The binder covered a mixed surface of loops and helices on 2-hydroxychromene-2-carboxylate isomerase from Hyphomicrobiales, where charged side chains lay among nonpolar ones. It was a 117-residue nanobody (VHH). Every structure and binding outcome here came from computation, and nothing was measured.

Target sequence: MPDPIRFYFDFASPYAYFAARQVDEIGAEFGRAVEWRPILMWAVLKAHGIAAPMDVPVKRAYMLNDMERSAAFFGMPYRRPVKLPLSSHLAGRLFYAVREQDPDKASALARRLLPAFFAEQWDISDAATLTELAAEVGIAPEMTAEALQGPVGRAGLEAAVADAVTAGVVGSPYFLVDGEGLFGADRLPQLRWFLGGGRT

Starting nanobody: QVQLQESGGGLVQAGGSLRLSCAASGSLLFIEYLGWYRQAPGKQRELVAVIQSDGANYADSVKGRFTISRDNAKNTVYLQMDSLRPEDTAVYYCNAEDLYSDEDNYWGQGTQVTVSS

Predicted complex (target, then binder):
Amino acid sequence: MPDPIRFYFDFASPYAYFAARQVDEIGAEFGRAVEWRPILMWAVLKAHGIAAPMDVPVKRAYMLNDMERSAAFFGMPYRRPVKLPLSSHLAGRLFYAVREQDPDKASALARRLLPAFFAEQWDISDAATLTELAAEVGIAPEMTAEALQGPVGRAGLEAAVADAVTAGVVGSPYFLVDGEGLFGADRLPQLRWFLGGGRT
Amino acid sequence: QVQLQESGGGLVQAGGSLRLSCAASGSLLFIEYLGWYRQAPGKQRELVAVIQSDGANYADSVKGRFTISRDNAKNTVYLQMDSLRPEDTAVYYCNAEDLYSDEDNYWGQGTQVTVSS
């Protein structure tokens, strides 16, 4: 089995939502599993000494418009969230705690949370909202409560952030495969080209 | 270390107006978002409006009818609700969020708004 494509992303990233379907399609096309790795982008950027782009007013203005254009380009439903970005640490804790018990449900959860936030305007920073969305993919409310409050989710998310820093992740989404890192939803054509035998 | 207290809820007829207040105590220095959520009986809590340094944003269901504002001198956030409808009936909660923290958000206890037809 060849190594998976590591898909590093922040649940608060619209570009991760735009890329998610296509990275799964690319994985299937080349027989590569896609390993979803939610992270806290602010924490990774802080470790690198990089300013968060959404904190810079001219970059924020560009990005808000670029996100609308990108949704249309990718042909994906998009409703600008009322809060963008938002705190994604509860979503991250939930993912990693659930993954320890049931990786398939963690996978389904991550694939539910992105459109819930970006297409349906659910506030995925909210514990009650996360509880309802998790129930839709078969995660019991008591399991969600333990995931959000207990140590397993916290430790899992901390480890994922540390791994992303070590891997050189510089933004969301970030694709790492066969030693090659590609940052951005606009790099999906290059990811496909690289997996197809492309060389520089 | 932030405490939030809502006020201004009550009973109002459809088409009427109310103004909610949220008094904050403690430091707001690290708070990125101040906002209002609401929860109707049997429904999920939903974000209504949020204010941050670069402006205000609203849920589609309240755009043009609700206005969020902030008085920094009083550490108070307001929600002006005009053209109220029965479907705006809910408990309204004030919320404060430190975007760059892995701690929970700050919530008020809520204030009831009831809009009669």

Residues are numbered sequentially along each chain, without an antibody numbering scheme. In the starting model, the nanobody's framework and all three CDR loops contributed to an interface centred on the target loop from Val82 to Ser87. Each variant carried one or more swaps in the nanobody and was compared with the template, the best design up to that point.

## Variant 1: p.Asn105Pro

Asn105, in the binder's CDR3, only grazed target Lys83 and Ser125. When p.Asn105Pro was introduced into the template, predicted binding was essentially unchanged, and the swap was not kept. Proline found no lasting contact. Binder Leu99 gained contact with target Ser87, while binder Gln52 lost its hydrogen bond to target Arg60, changes that may have offset each other.

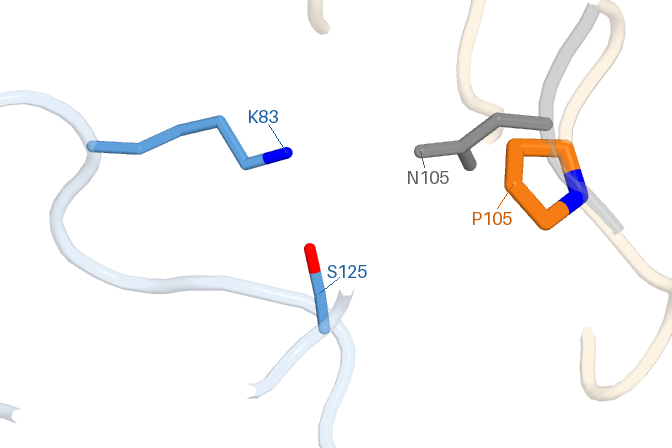
The p.Asn105Pro swap near target Lys83 and Ser125, with the old side chain gray, the new one orange and target residues blue, as in all close-ups. Each close-up shows one of several predicted models, with close polar atoms joined by dashes; the discussion ignores those that don't recur across predictions.

## Variant 2: p.Glu97Met

CDR3 Glu97 formed a salt bridge with target Lys83 and lay against Ser87, hydrogen-bonding to its side chain and backbone. The binder with p.Glu97Met was predicted to bind far less avidly than the template. It could not be placed reliably on the target. Methionine is uncharged and a poor hydrogen-bond partner, so it probably could not serve this polar site.

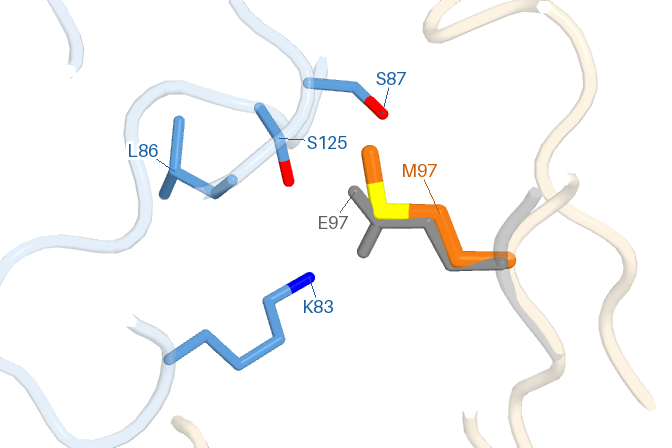
The p.Glu97Met swap, overlaid on the template's pose, with target Lys83, Leu86, Ser87 and Ser125.

## Variant 3: p.Asp102Tyr

CDR3 Asp102 rested on target His89, and its backbone hydrogen-bonded to His89 and Arg93. The predicted effect of p.Asp102Tyr was much stronger binding, and this variant became the template. Tyrosine kept the backbone bonds and settled against target Leu40, Trp42, Leu157 and Glu158. Covering this largely hydrophobic patch with a ring apparently outweighed the contacts that binder Gln52 and Asp54 lost with target Arg60.

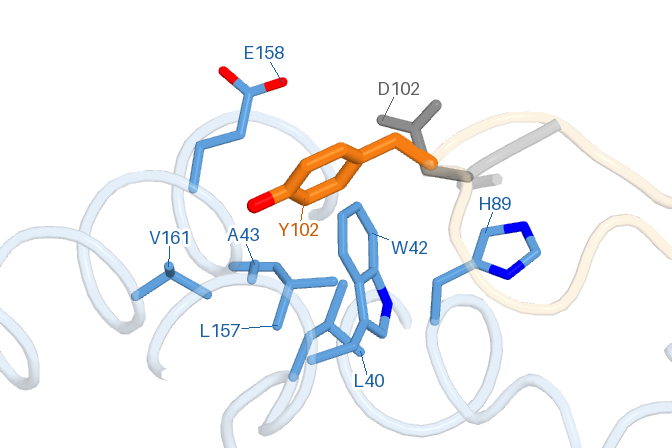
The p.Asp102Tyr swap among target Leu40, Trp42, His89, Leu157 and Glu158.

## Variant 4: p.Glu103Phe

CDR3 Glu103 hydrogen-bonded to target His89 through its backbone. The p.Glu103Phe mutant was expected to bind far less avidly than the template. The backbone bond survived, so the contacts did not explain the drop. Possibly an acid suited the neighbourhood of target Arg154 better than a hydrophobic ring did.

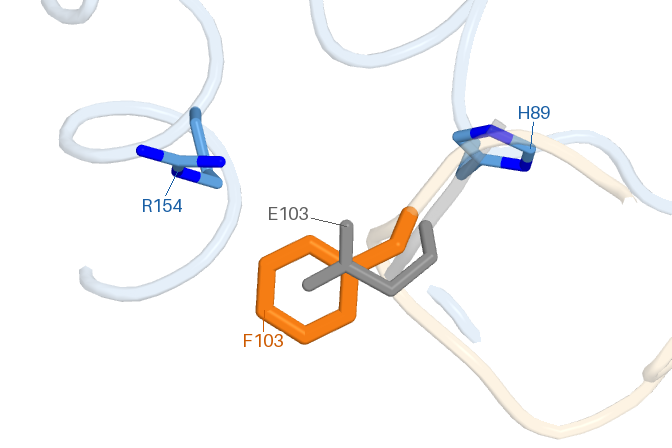
The p.Glu103Phe swap beside target His89 and Arg154.

## Variant 5: p.Tyr33Glu and p.Asn105Tyr

CDR1 Tyr33 lay against target Lys83 and Pro85 and hydrogen-bonded to the backbone of Leu84 and Pro85, while binder Asn105 brushed target Ser125. When p.Tyr33Glu and p.Asn105Tyr were introduced together, predicted binding was greatly weakened. No dependable binding arrangement emerged. Losing the well-connected tyrosine was a plausible cause, but this variant could not separate the swaps.

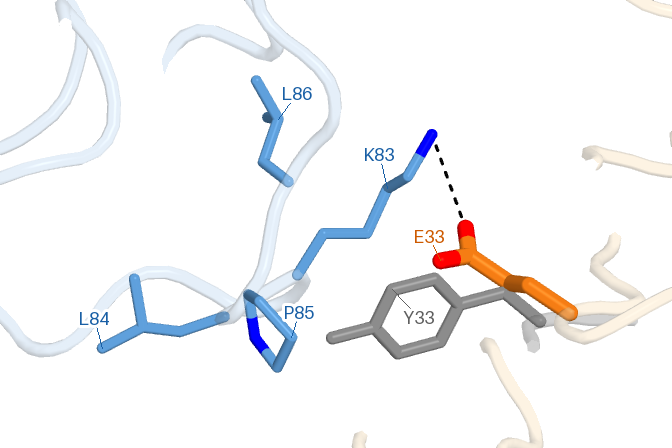
The p.Tyr33Glu swap beside target Lys83, Leu84, Pro85 and Leu86.

## Variant 6: p.Ser101Thr

CDR3 Ser101 made only glancing contact with target Trp42, Ser87 and His89. The binder with p.Ser101Thr was predicted to bind about as avidly as the template, which stayed in place. Threonine likewise just skimmed Trp42 and His89, suggesting that its extra methyl group found little to cover.

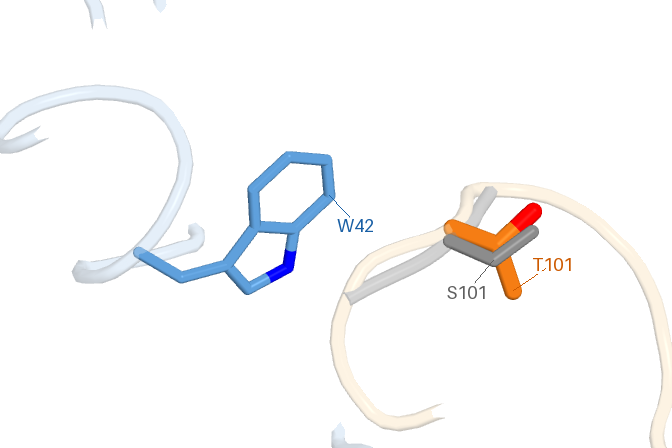
The p.Ser101Thr swap near target Trp42.

## Variant 7: p.Gln52Arg and p.Gly55Glu

In CDR2, Gln52 now only brushed target Arg60, and Gly55 had no consistent partner. The computed effect of p.Gln52Arg with p.Gly55Glu was stronger binding, and both swaps entered the template.

Binder Arg52 formed a salt bridge with target Asp55, though it also came close to the positive Arg60. Binder Glu55 paired with that arginine, while binder Asp54 lost its bridge to it. In CDR3, the Tyr102 backbone traded target Arg93 for Arg154, and Tyr100 stopped pressing against target Asp55. Matching the target's neighbouring opposite charges probably helped, but neither swap was tested alone.

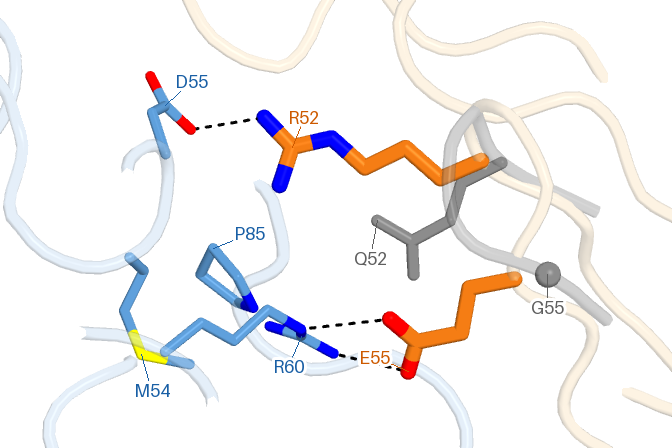
The p.Gln52Arg and p.Gly55Glu swaps with target Met54, Asp55, Arg60 and Pro85.

## Variant 8: p.Tyr102Glu

Binder Tyr102 covered target Leu40, Trp42, Leu157 and Glu158, with backbone hydrogen bonds to His89 and Arg154. The p.Tyr102Glu mutant was expected to bind less avidly than the template. Glutamate touched Leu40 and His89 and made backbone bonds to His89 and Arg93, but left the rest of the patch uncovered. Binder Glu103 also lost a salt bridge that it had made with target Arg154 in the template. The missing hydrophobic cover was the likeliest cost.

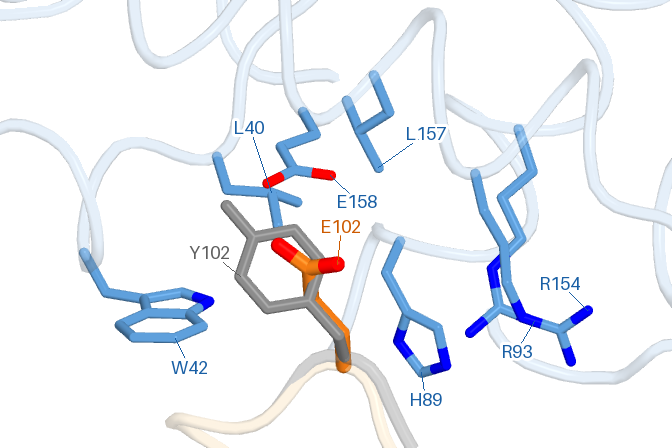
The p.Tyr102Glu swap among target Leu40, Trp42, His89, Arg93, Leu157 and Glu158.

## Variant 9: p.Glu97Asn and p.Tyr100Phe

Binder Glu97 touched target Lys83 and Ser87, bridging to the lysine and bonding to the serine backbone. CDR3 Tyr100 leaned on target Trp42 and hydrogen-bonded to Asp55. When p.Glu97Asn and p.Tyr100Phe were introduced, predicted binding was greatly weakened, and the binder's placement became uncertain. The swaps removed both a charge and a hydroxyl. Variant 2 suggested that losing Glu97 could suffice, which left the hydroxyl's value unresolved.

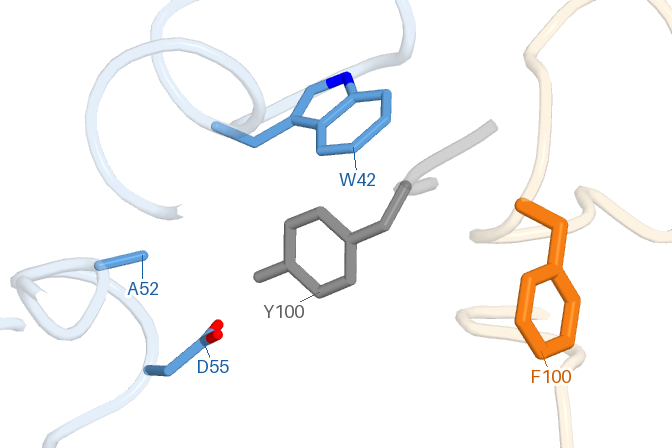
The p.Tyr100Phe swap, overlaid on the template's pose, with target Trp42, Ala52 and Asp55.

## Variant 10: p.Tyr33Gln

Binder Tyr33 still lay along target Lys83 and Pro85, bonded to the Leu84 and Pro85 backbone. The binder with p.Tyr33Gln was predicted to bind far less avidly than the template. Glutamine kept the Lys83 contact and the Pro85 hydrogen bond, but neither rested on the proline nor bonded to Leu84. Further away, binder Tyr102 lost target Trp42 and His89. A flexible amide seemed a poor substitute for the broad ring.

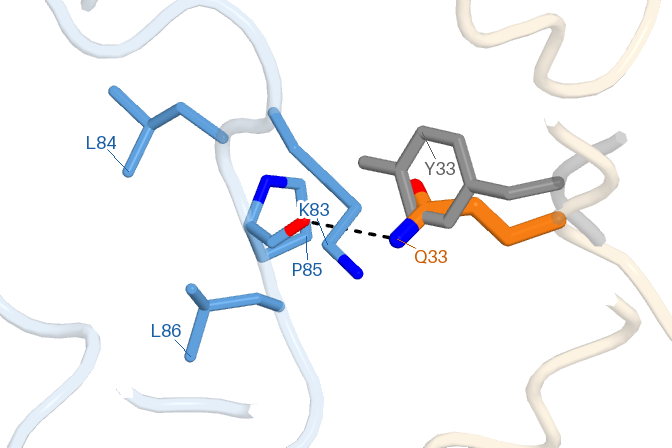
The p.Tyr33Gln swap beside target Lys83, Leu84, Pro85 and Leu86.

## Variant 11: p.Tyr33Glu

Here p.Tyr33Glu was made alone, replacing the same tyrosine on the target's Lys83 to Pro85 stretch. The predicted effect was much weaker binding. Glutamate hardly reached Lys83 or Pro85 and formed no salt bridge with the lysine, while binder Glu97 and Tyr102 also lost contacts. A carboxylate cannot donate a hydrogen bond to backbone carbonyls, which probably compounded the loss of the ring. This swap alone could have accounted for the drop in variant 5.

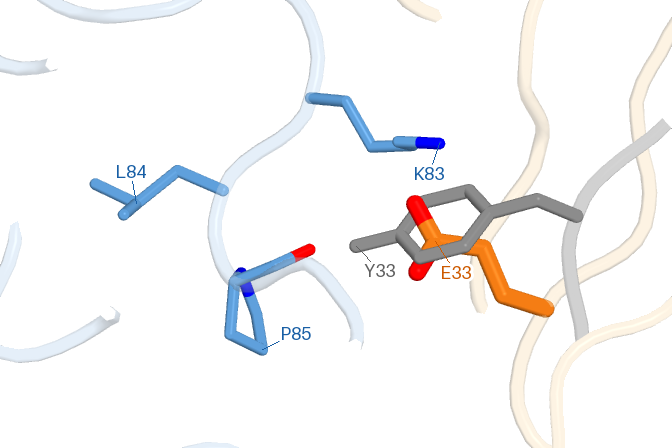
The p.Tyr33Glu swap beside target Lys83, Leu84 and Pro85.

## Variant 12: p.Asn105Pro

The p.Asn105Pro swap returned in a template that now carried Arg52, Glu55 and Tyr102, with Asn105 still just grazing target Lys83 and Ser125. This mutant was expected to bind more avidly, and it became the template.

Proline itself only brushed target Leu90. Binder Leu47 gained contact with target Asp123, Tyr100 regained its packing against Asp55, and the Tyr102 backbone bonded to Arg93 again. Binder Glu97 lost Ser87 and its packing against Lys83, but kept the salt bridge. Proline may have stiffened CDR3 in a useful shape, although the contacts did not clearly explain the gain. Given variant 1, any benefit appeared to depend on the surrounding sequence.

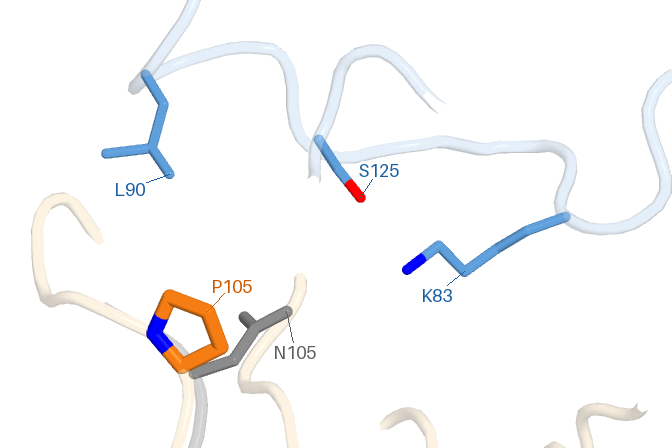
The p.Asn105Pro swap with target Lys83, Leu90 and Ser125.

## Variant 13: p.Tyr33Leu and p.Tyr58Ala

Binder Tyr33 rested on target Lys83 and Pro85 and bonded to the Pro85 backbone, while CDR2 Tyr58 skimmed target Val82. When p.Tyr33Leu and p.Tyr58Ala were introduced, predicted binding was weakened. Leucine held only Lys83, and alanine remained marginal at Val82. Framework Leu47 and Trp107 lost target Asp123 and Asp126, respectively. Position 33 was the likelier source of the loss, though the swaps were not separated.

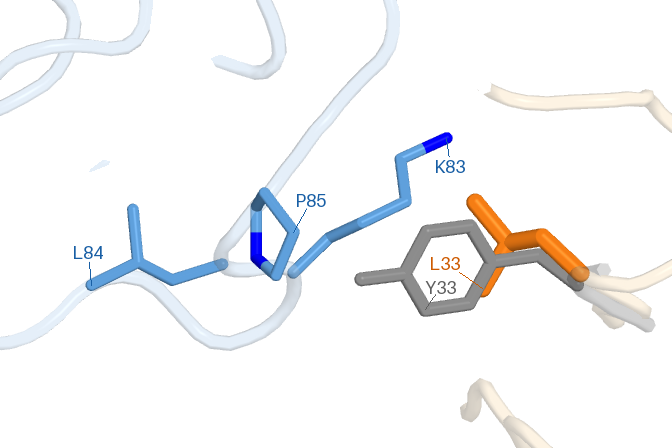
The p.Tyr33Leu swap beside target Lys83, Leu84 and Pro85.

## Variant 14: p.Tyr58Ser and p.Ala59Pro

CDR2 Tyr58 and Ala59 both lightly touched target Val82. The binder with p.Tyr58Ser and p.Ala59Pro was predicted to bind about as avidly as the template, and neither swap was kept. Pro59 nestled against Val82, and binder Asn57 bonded to that valine's backbone. However, binder Val50 lost Val82, Leu47 lost target Asp123, and Asp60 lost its salt bridge to target Arg79. Gains and losses seemed to cancel.

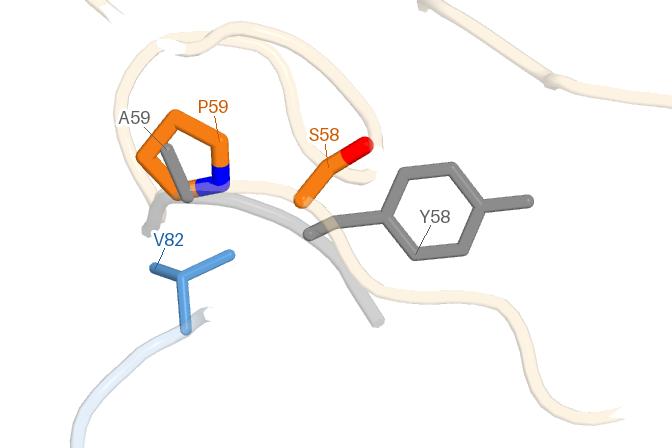
The p.Tyr58Ser and p.Ala59Pro swaps near target Val82.

## Variant 15: p.Tyr33His and p.Arg52Leu

Binder Tyr33 held target Lys83 and Pro85, and binder Arg52 paired with target Asp55. The modelled effect of p.Tyr33His with p.Arg52Leu was much weaker binding. Histidine touched Lys83 and Leu86 and kept the Pro85 backbone bond, but it was Leu52 that now lay against the proline. The salt bridge to Asp55 was gone. The smaller ring, the lost charge or both could have been responsible.

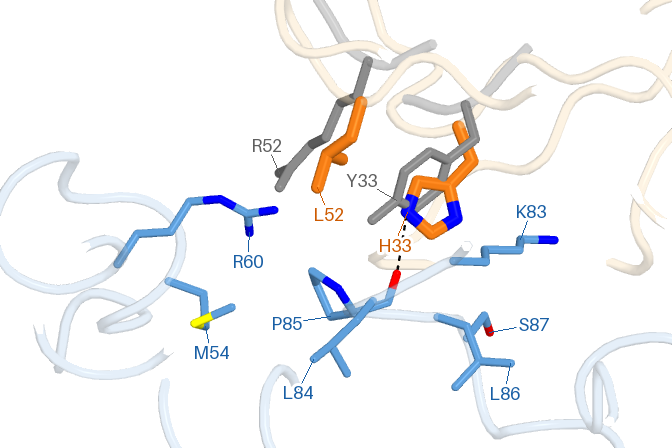
The p.Tyr33His and p.Arg52Leu swaps with target Met54, Arg60, Lys83, Pro85 and Leu86.

## Variant 16: p.Tyr102Asp

Binder Tyr102 covered target Leu40, Trp42, Leu157 and Glu158, with its backbone bonded to Arg93. The p.Tyr102Asp mutant, which restored the starting residue, was expected to bind less avidly than the template and was not kept. Aspartate retained the backbone bond but rested only on His89, with its negative charge near Glu158. As with glutamate, exposing the hydrophobic patch probably hurt, perhaps with added repulsion here.

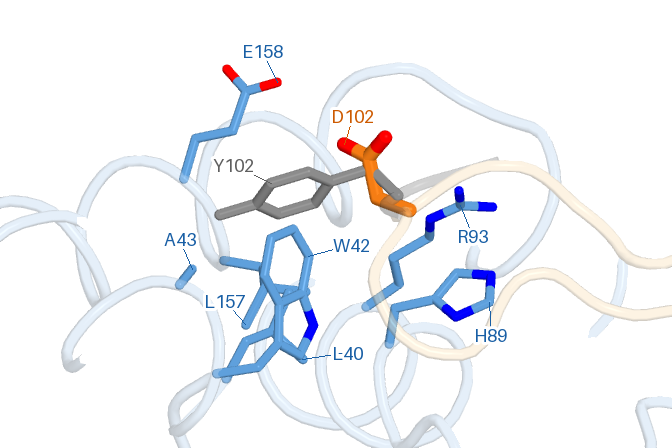
The p.Tyr102Asp swap among target Leu40, Trp42, His89, Arg93, Leu157 and Glu158.

## The resulting design

The best design overall was variant 12, carrying p.Gln52Arg, p.Gly55Glu, p.Asp102Tyr and p.Asn105Pro. It was predicted to bind far better than the starting nanobody, and its interface was modelled with confidence.

Final nanobody: QVQLQESGGGLVQAGGSLRLSCAASGSLLFIEYLGWYRQAPGKQRELVAVIRSDEANYADSVKGRFTISRDNAKNTVYLQMDSLRPEDTAVYYCNAEDLYSYEDPYWGQGTQVTVSS

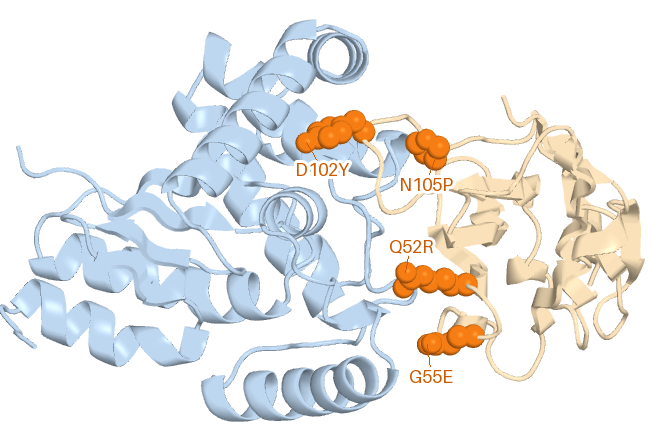
The whole final complex, with the target pale blue, the binder pale orange and side chains that differ from the start as orange spheres.

The predictions favored tyrosine at binder position 33, resting on target Lys83 and Pro85 and bonding to the loop's backbone, and glutamate at 97, paired with Lys83. They favored another tyrosine at 102 to cover the patch around target Leu40, Trp42 and Leu157. In CDR2, they preferred arginine at 52 together with glutamate at 55, facing target Asp55 and Arg60. Proline at 105 was predicted to help only once those swaps and Tyr102 were present.

The final model also relied on binder contacts that were never varied alone. Tyr100 met target Trp42 and Asp55, and Tyr37, Leu47, Val50 and Leu99 lined the central target loop. Binder Arg45, Asp60 and Asp104 formed salt bridges with target Asp126, Arg79 and the Arg93/Arg154 pair, respectively.

Positions 58, 59 and 101 appeared to tolerate some change. The predictions argued against smaller or acidic replacements for Tyr33, uncharged residues at 97, acids at 102, and phenylalanine in place of Glu103.